The target is a radical SAM-associated putative lipoprotein from a Bacteroidales bacterium, or possibly one domain of it: MKATLSKIFGKISKVLLVFLGFQFQSCIFGAMYGCPHADFSVKGTVTDEDGKGIPNIQVVVDGYQQWTDDLDSTYRMLDFTDTLYTNDDGKVERINMEIFDEPEILEITLHDSMIGIDNGGDYESKVLGDEDIKFKQTKKASGWYTGAFEASFKTSMKKKS

The starting design is an 83-residue minibinder: SPFDYTKEEKEEKYEEFEKTVRDTAQEIDDAHNRDIFRVHANKKLSKEEKDKIVAMIQQNQVAVASLAEALIALFAMILAALN

The predicted pose of the binder on its target:
Amino acid sequence: MKATLSKIFGKISKVLLVFLGFQFQSCIFGAMYGCPHADFSVKGTVTDEDGKGIPNIQVVVDGYQQWTDDLDSTYRMLDFTDTLYTNDDGKVERINMEIFDEPEILEITLHDSMIGIDNGGDYESKVLGDEDIKFKQTKKASGWYTGAFEASFKTSMKKKS
Amino acid sequence: SPFDYTKEEKEEKYEEFEKTVRDTAQEIDDAHNRDIFRVHANKKLSKEEKDKIVAMIQQNQVAVASLAEALIALFAMILAALN
Repeated sequence: MKATLSKIFGKISKVLLVFLGFQFQSCIFGAMYGCPHADFSVKGTVTDEDGKGIPNIQVVVDGYQQWTDDLDSTYRMLDFTDTLYTNDDGKVERINMEIFDEPEILEITLHDSMIGIDNGGDYESKVLGDEDIKFKQTKKASGWYTGAFEASFKTSMKKKS
Repeated sequence: SPFDYTKEEKEEKYEEFEKTVRDTAQEIDDAHNRDIFRVHANKKLSKEEKDKIVAMIQQNQVAVASLAEALIALFAMILAALN
């Protein structure tokens, strides 16, 4: 009985805190004033320097929001992240992932994870920025739906020395 | 049995409960701060609308912090009453 008292009180307290914290906000509150939402897709191809697709490359897609305050200081916040792995042809795809709004900044990071000996750790990690990523709107905005957006890339990775 | 609840058991249960409550309150506060950021970054809302929404989120942040402290204090009183 004594061992469960703290755990029961902890669970009840957690439920109360979560209920209080979100009773008037989140998307429910945003729906009274509008709640932006969008679809995001990514398509990519990762090859070696000879153009052959590299399987099992970890692809991390990070979307950021950015805000500049009244003092001209600029802040950014990671708004969504998605982790994908290349197939046998070196390709990755995510179709229509729901996001809050169009990302202000996209950053795509490629890692050759240490899974297996055949491909694990052979390739140098790489970060893709604006110059490496084609970004376009594929569906129009309507109300609080801000549209559908697609990021695409084709890049090569170098083998470690 | 109230007589079986050692001083060390009381301290351990208090610390466990306090950590649970403070960690939960921190997670909620982090979610509130993300929502405040999203309001600021939004391009459709007017400054007046943004200020109102941010103020409402901040009121919830204060309420959650107040409840967390009250829960911790209540649990401490319950533990004291068990001996």

The site has two parts. The binder's two helices lie along a largely hydrophobic helical stretch of the target that includes Phe9, Leu17, Leu20 and Phe22. The end of the binder's first helix and the loop after it meet the target's strands, around Trp67, Met77 and Asp79, and its loops, around Phe100 and Trp144. All structures and binding outcomes here are computed predictions, with no experiment behind them. Each mutant is made from the best binder so far, the incumbent.

Threonine in place of Ile57 and tyrosine in place of Val64, both in the second helix, give a mutant predicted to be about level with the incumbent. Tyr64 still touches target Leu20, while Thr57 lets go of target Gln25. The binder shifts, giving up contacts with target Lys14, Val18 and Gly21 for others with target Ile28 and Asp70, apparently an even trade. Neither mutation is kept.

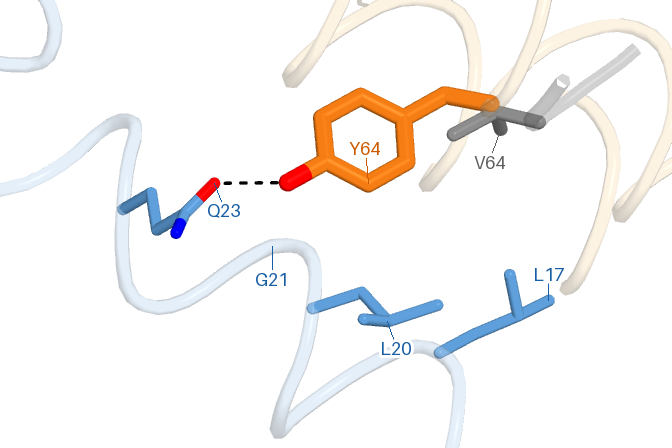
Tyrosine (orange) in place of Val64 (gray), with target Leu17, Leu20, Gly21 and Gln23 in blue. The close-ups each come from a single predicted structure, whose polar contacts are dashed; some don't hold up in repeat predictions, and the text doesn't count them.

Versus the incumbent, the mutant with glutamine in place of His32 and arginine in place of His40 is predicted to bind about equally well. In the first helix, Gln32 loses target Gln25 but keeps the hydrogen bond to the backbone of target Gly21, and Arg40 rests on target Trp67 as histidine does. Both seem adequate substitutes, but the incumbent stays.

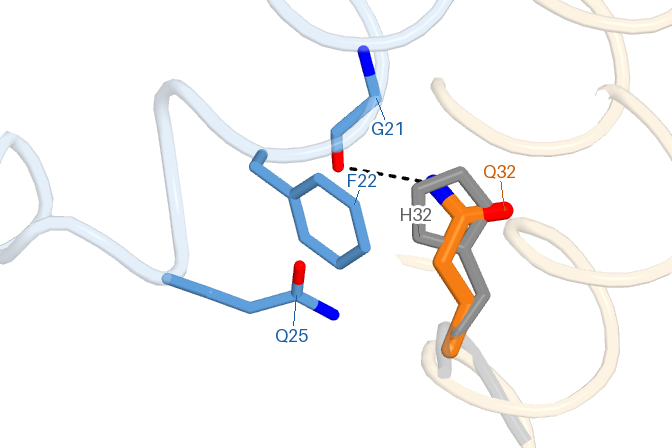
Glutamine in place of His32, near target Gly21, Phe22 and Gln25.

With tyrosine in place of Asp4 and alanine in place of Val64, predicted binding is preserved. The binder's opening loop loses a backbone hydrogen bond to target Lys2, and the small Ala64 no longer reaches target Leu20. These contacts appear dispensable, though nothing is gained and the mutant is set aside.

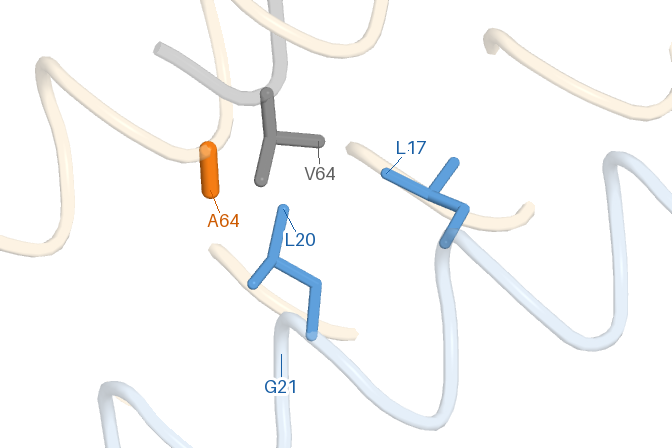
Alanine in place of Val64, near target Leu17, Leu20 and Gly21.

Arginine in place of His40, now alone, is computed to be much like the incumbent. Either side chain can lie against an aromatic ring, and both do so on target Trp67, which may explain the tie. The starting design remains the incumbent.

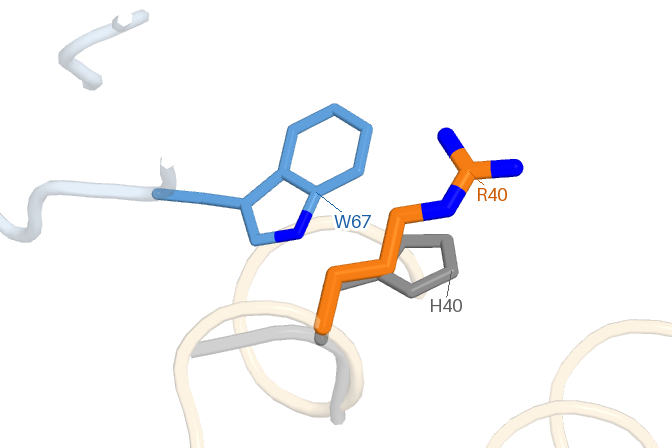
Arginine in place of His40, beside target Trp67.

Against the incumbent, the mutant with methionine in place of Val21 and leucine in place of Asn42 is predicted to be the stronger binder. Val21, in the first helix, only grazes the target, whereas the longer methionine settles against target Ser13, Lys14 and Leu17. In the connecting loop, leucine turns a marginal contact into packing against target Pro36 and Phe100. Both plausibly fill space with nonpolar surface, though their shares cannot be separated. Both are carried forward.

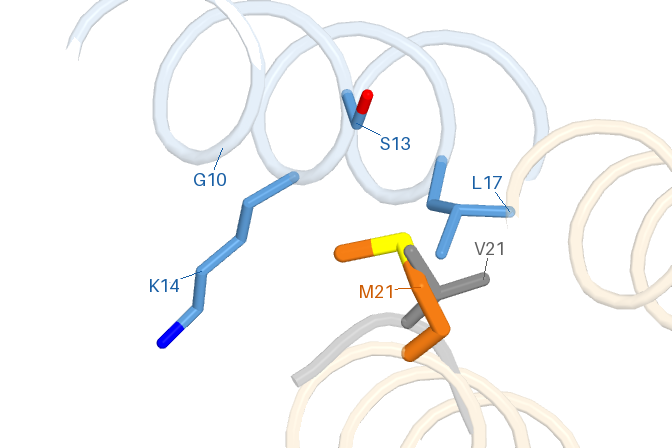
Methionine in place of Val21, near target Gly10, Ser13, Lys14 and Leu17.

Modelled binding holds steady with isoleucine in place of Ala31. The larger side chain reaches from the first helix to target Phe22, while binder Met21 slips off target Lys14. The gain and loss may cancel, and alanine stays.

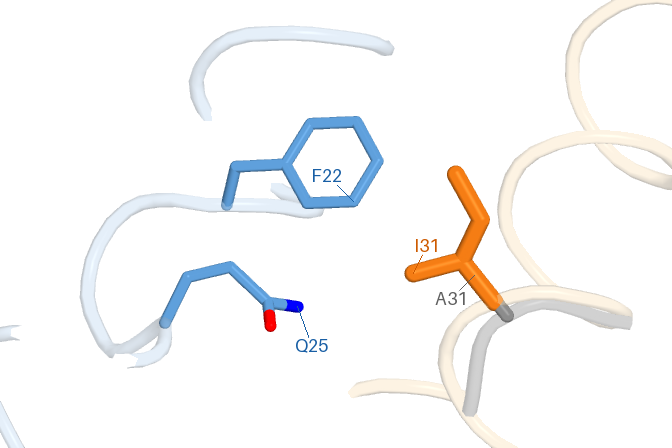
Isoleucine in place of Ala31, near target Phe22 and Gln25.

Threonine in place of Asp35 and asparagine in place of Lys43 make a mutant expected to bind more loosely than the incumbent. Thr35, in the first helix, gains a hydrogen bond to the backbone of target Phe24, but the connecting loop forfeits lysine's salt bridges to target Glu102 and Glu104. Removing a positive charge from beside this acidic patch is the likelier cause. Both mutations are dropped.

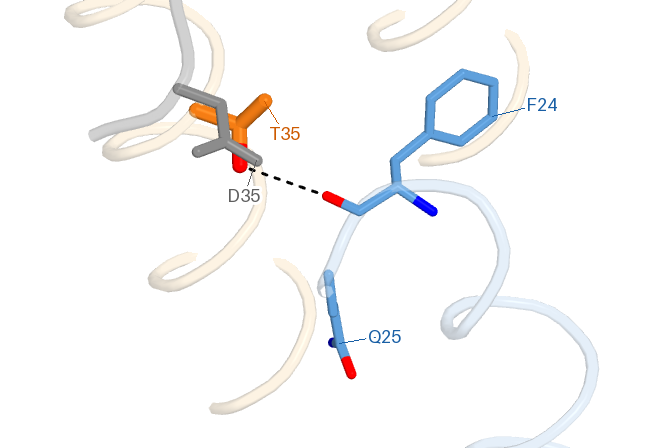
Threonine in place of Asp35, near target Phe24 and Gln25.

Compared with the incumbent, the mutant with glutamine in place of Lys13 is the stronger binder in the prediction. Lysine makes no lasting contact from this spot early in the first helix, while glutamine sits against target Ser6 and hydrogen-bonds to its backbone. Binder Glu16 also bonds to that serine, and binder Tyr5 and Phe75 reach target Leu5, suggesting that the neutral amide helps seat this whole end. This mutant becomes the incumbent.

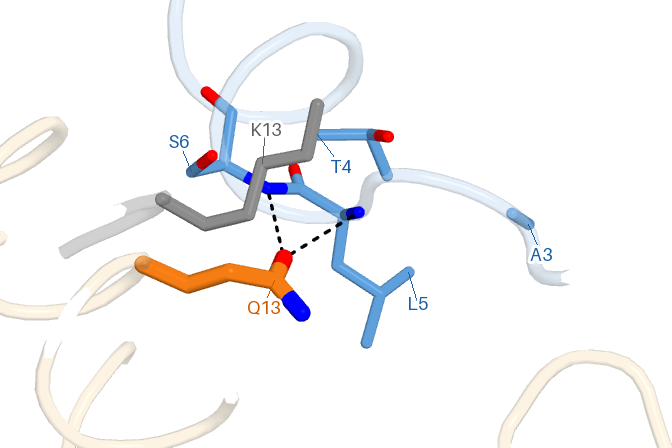
Glutamine in place of Lys13, near target Ala3, Thr4, Leu5 and Ser6.

With arginine in place of Glu9 and serine in place of Gln13, predicted binding is impaired. Reversing the charge at position 9, in the first helix, removes a salt bridge to target Lys2, and serine seems too short to reproduce glutamine's bond to target Ser6. Either loss could be responsible, and neither mutation is kept.

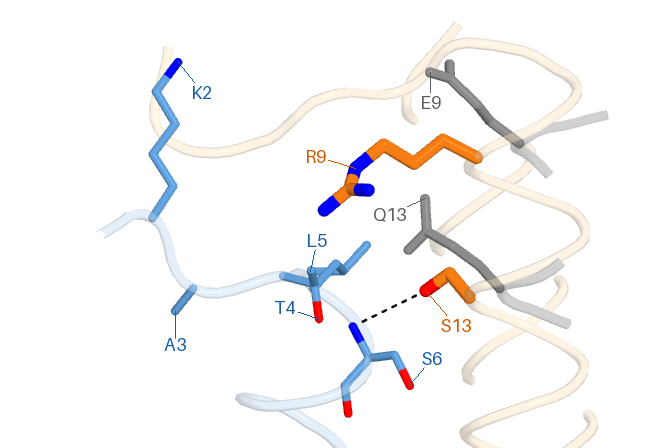
Serine in place of Gln13 and arginine in place of Glu9, with target Lys2 through Ser6.

Phenylalanine in place of Met21, together with leucine in place of Phe75, is predicted to loosen binding. Phe21 touches target Ser13 but misses target Leu17, perhaps because a rigid ring cannot follow methionine's path. In the second helix, Leu75 retains target Phe9 but loses target Leu5 and Ser6, and binder Gln13 loses its hydrogen bond as well. The incumbent stands.

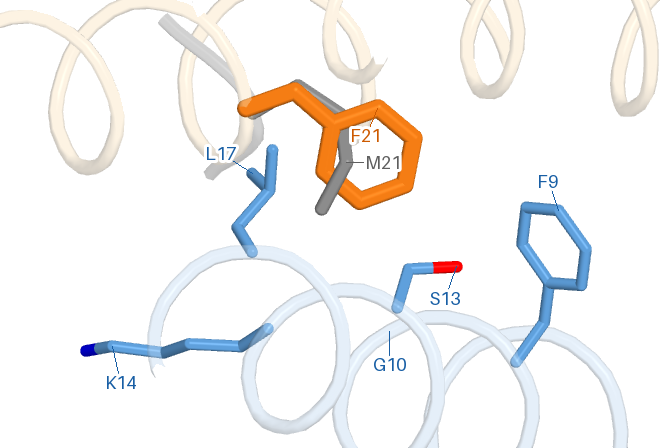
Phenylalanine in place of Met21, near target Phe9, Ser13, Lys14 and Leu17.

Versus the incumbent, the mutant with aspartate in place of Glu16 is computed to be about as good a binder. The shorter acid still hydrogen-bonds from the first helix to target Ser6, so either length seems to serve. Glutamate stays.

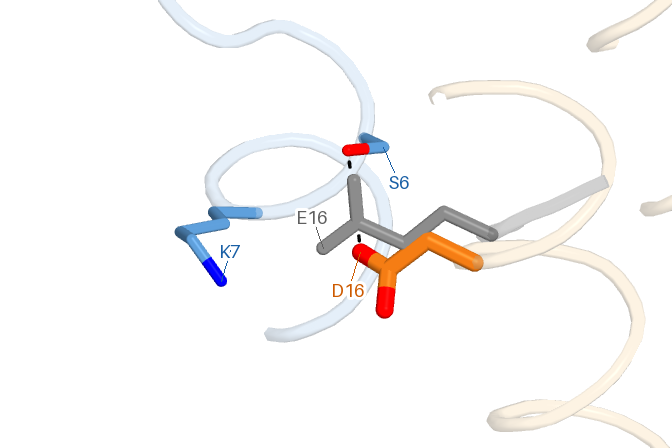
Aspartate in place of Glu16, near target Ser6 and Lys7.

With glutamate in place of both Arg34 and Phe37, late in the first helix, predicted binding is severely impaired. Arg34 lies on target Met77 and bonds to the backbone of target Asp79, while Phe37 spreads across target Gln65 to Trp67 and Tyr75 to Met77. Of all this, only a contact from position 37 to target Met77 survives, and binder Arg38 loses its salt bridge to target Asp79. Lost aromatic packing and repulsion between acids probably both contribute. The mutant is discarded.

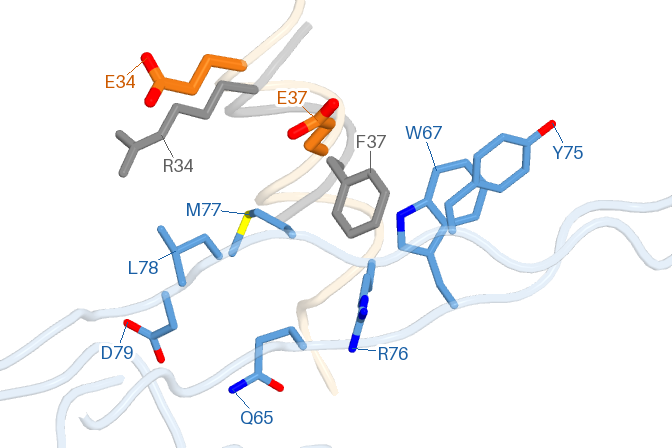
Glutamate in place of Phe37 and Arg34, near target Gln65, Trp67, Tyr75, Met77 and Asp79.

Histidine in place of Leu42 and valine in place of Leu82 give a mutant predicted to be hard to tell from the incumbent. In the connecting loop, His42 stays on target Phe100 and exchanges target Pro36 for Asp101, so a ring seems able to stand in for leucine. At the end of the second helix, position 82 only brushes target Leu5 with either side chain. Both leucines are kept.

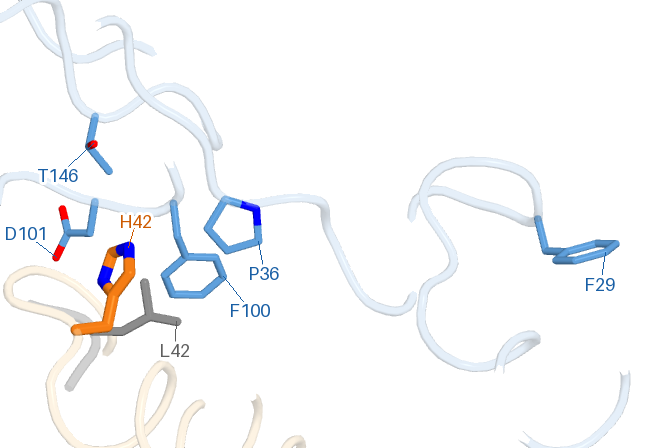
Histidine in place of Leu42, near target Pro36, Phe100 and Asp101.

Leucine in place of Pro2 and tryptophan in place of Phe37 yield a mutant predicted to be a far weaker binder than the incumbent. Leu2, in the opening loop, gains a backbone hydrogen bond with target Ala3. Trp37 keeps target Trp67, Tyr75 and Met77 but loses target Gln65, Gln66 and Arg76. The larger ring may fit these strands poorly, although its effect is not isolated. Neither mutation is adopted.

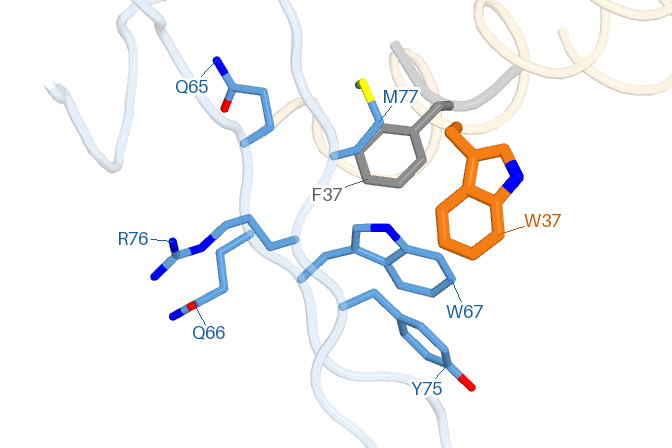
Tryptophan in place of Phe37, with target Gln65 to Trp67 and Tyr75 to Met77.

With aspartate in place of Glu9 and valine in place of Arg38, predicted binding is greatly impaired. The mutant cannot be placed reliably on the target, so only the old contacts offer clues. Arg38, late in the first helix, pairs with target Asp79 and leans on target Phe100, a double role that short, uncharged valine is unlikely to fill. Shortening Glu9 may also strain its salt bridge to target Lys2. The incumbent is retained.

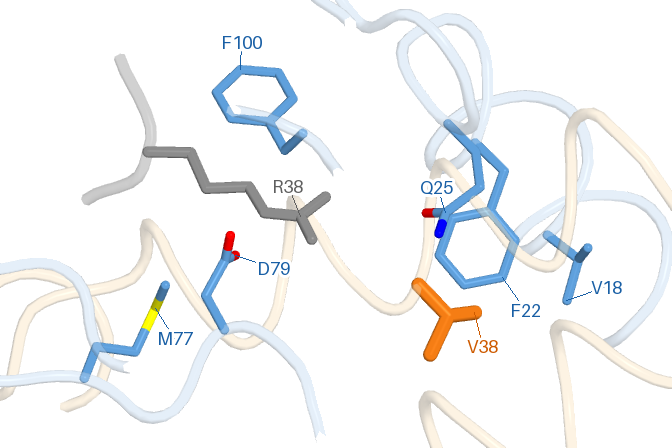
Valine in place of Arg38, with the mutant laid onto the incumbent's pose, near target Met77, Asp79 and Phe100.

Leucine in place of Ile53 is computed to be roughly on a par with the incumbent. Isoleucine reaches from the second helix to target Phe29 and Tyr33, whereas leucine finds no lasting partner. The contacts do not explain why that loss costs so little. Isoleucine stays.

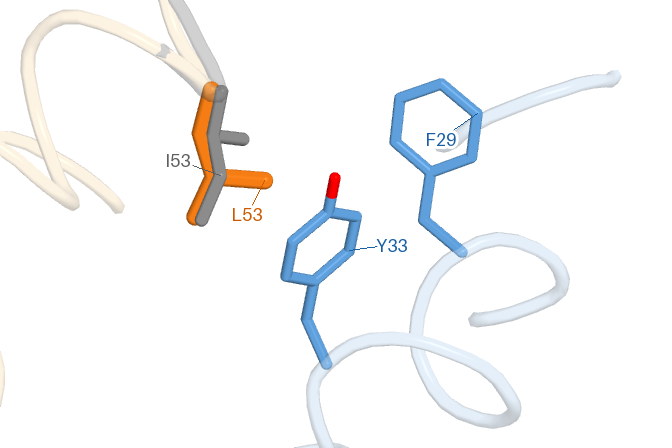
Leucine in place of Ile53, near target Phe29 and Tyr33.

Versus the incumbent, the mutant with arginine in place of His40 and methionine in place of Lys44 is predicted to be the stronger binder. Arg40 again rests on target Trp67. In the connecting loop, Met44 gives up lysine's hydrogen bond to the backbone of target Gly143 but stays against target Trp144, and binder Lys43 gains a hydrogen bond to target Gln65. Arg40 alone makes little difference in the starting design, which hints that a nonpolar neighbor suits target Trp144, although the two mutations may act together. Both are carried forward.

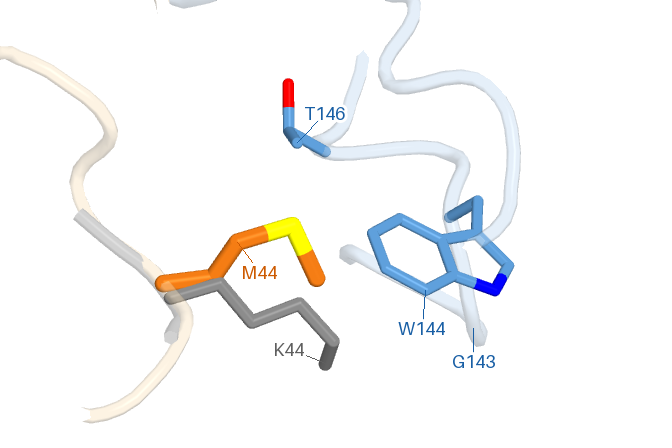
Methionine in place of Lys44, near target Gly143, Trp144 and Thr146.

That mutant is the best design overall and is predicted to bind far better than the starting design, from which it differs by Gln13, Met21, Arg40, Leu42 and Met44. Its interface is modelled with confidence, and its sequence is: SPFDYTKEEKEEQYEEFEKTMRDTAQEIDDAHNRDIFRVRALKMLSKEEKDKIVAMIQQNQVAVASLAEALIALFAMILAALN

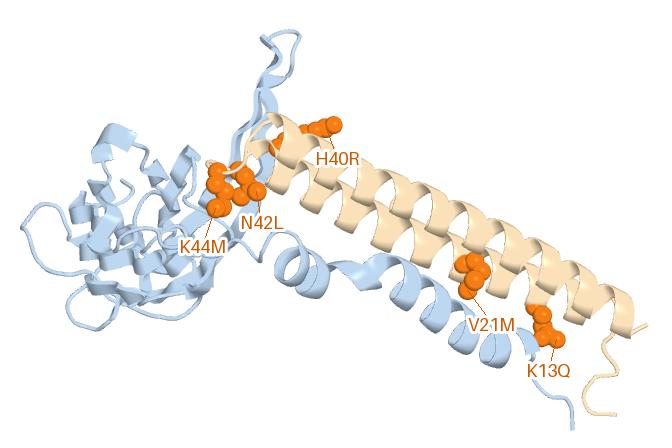
The whole final complex, with the target in pale blue, the binder in pale orange and the side chains that differ from the start as orange spheres.

At the target's strands and loops, the predictions favor a phenylalanine flanked by positive charge. Binder Phe37 lies across the strands bearing target Trp67 and Met77, binder Arg34 and Arg38 pair with target Asp79, and binder Lys43 meets target Glu102 and Glu104. Position 42 appears to need enough bulk to reach target Phe100, as leucine or histidine does, and methionine at 44 against target Trp144 is favored alongside arginine at 40.

Along the target's helical stretch, the predictions favor a flexible nonpolar side chain at binder position 21 against target Leu17, glutamine at 13 bonded to the backbone of target Ser6, glutamate at 9 opposite target Lys2, and phenylalanine at 75 spanning target Leu5, Ser6 and Phe9. Binder positions 16, 31, 32, 53, 57 and 64 tolerate the substitutions tried.

The largest predicted losses come from mutants that replace binder Phe37, even with a bigger ring, or remove the arginines near target Asp79. A neutral residue at 43, arginine at 9 with serine at 13, and phenylalanine at 21 with leucine at 75 also look best avoided. Each of these losses comes from a pair of mutations, so the blame on any single position remains an inference.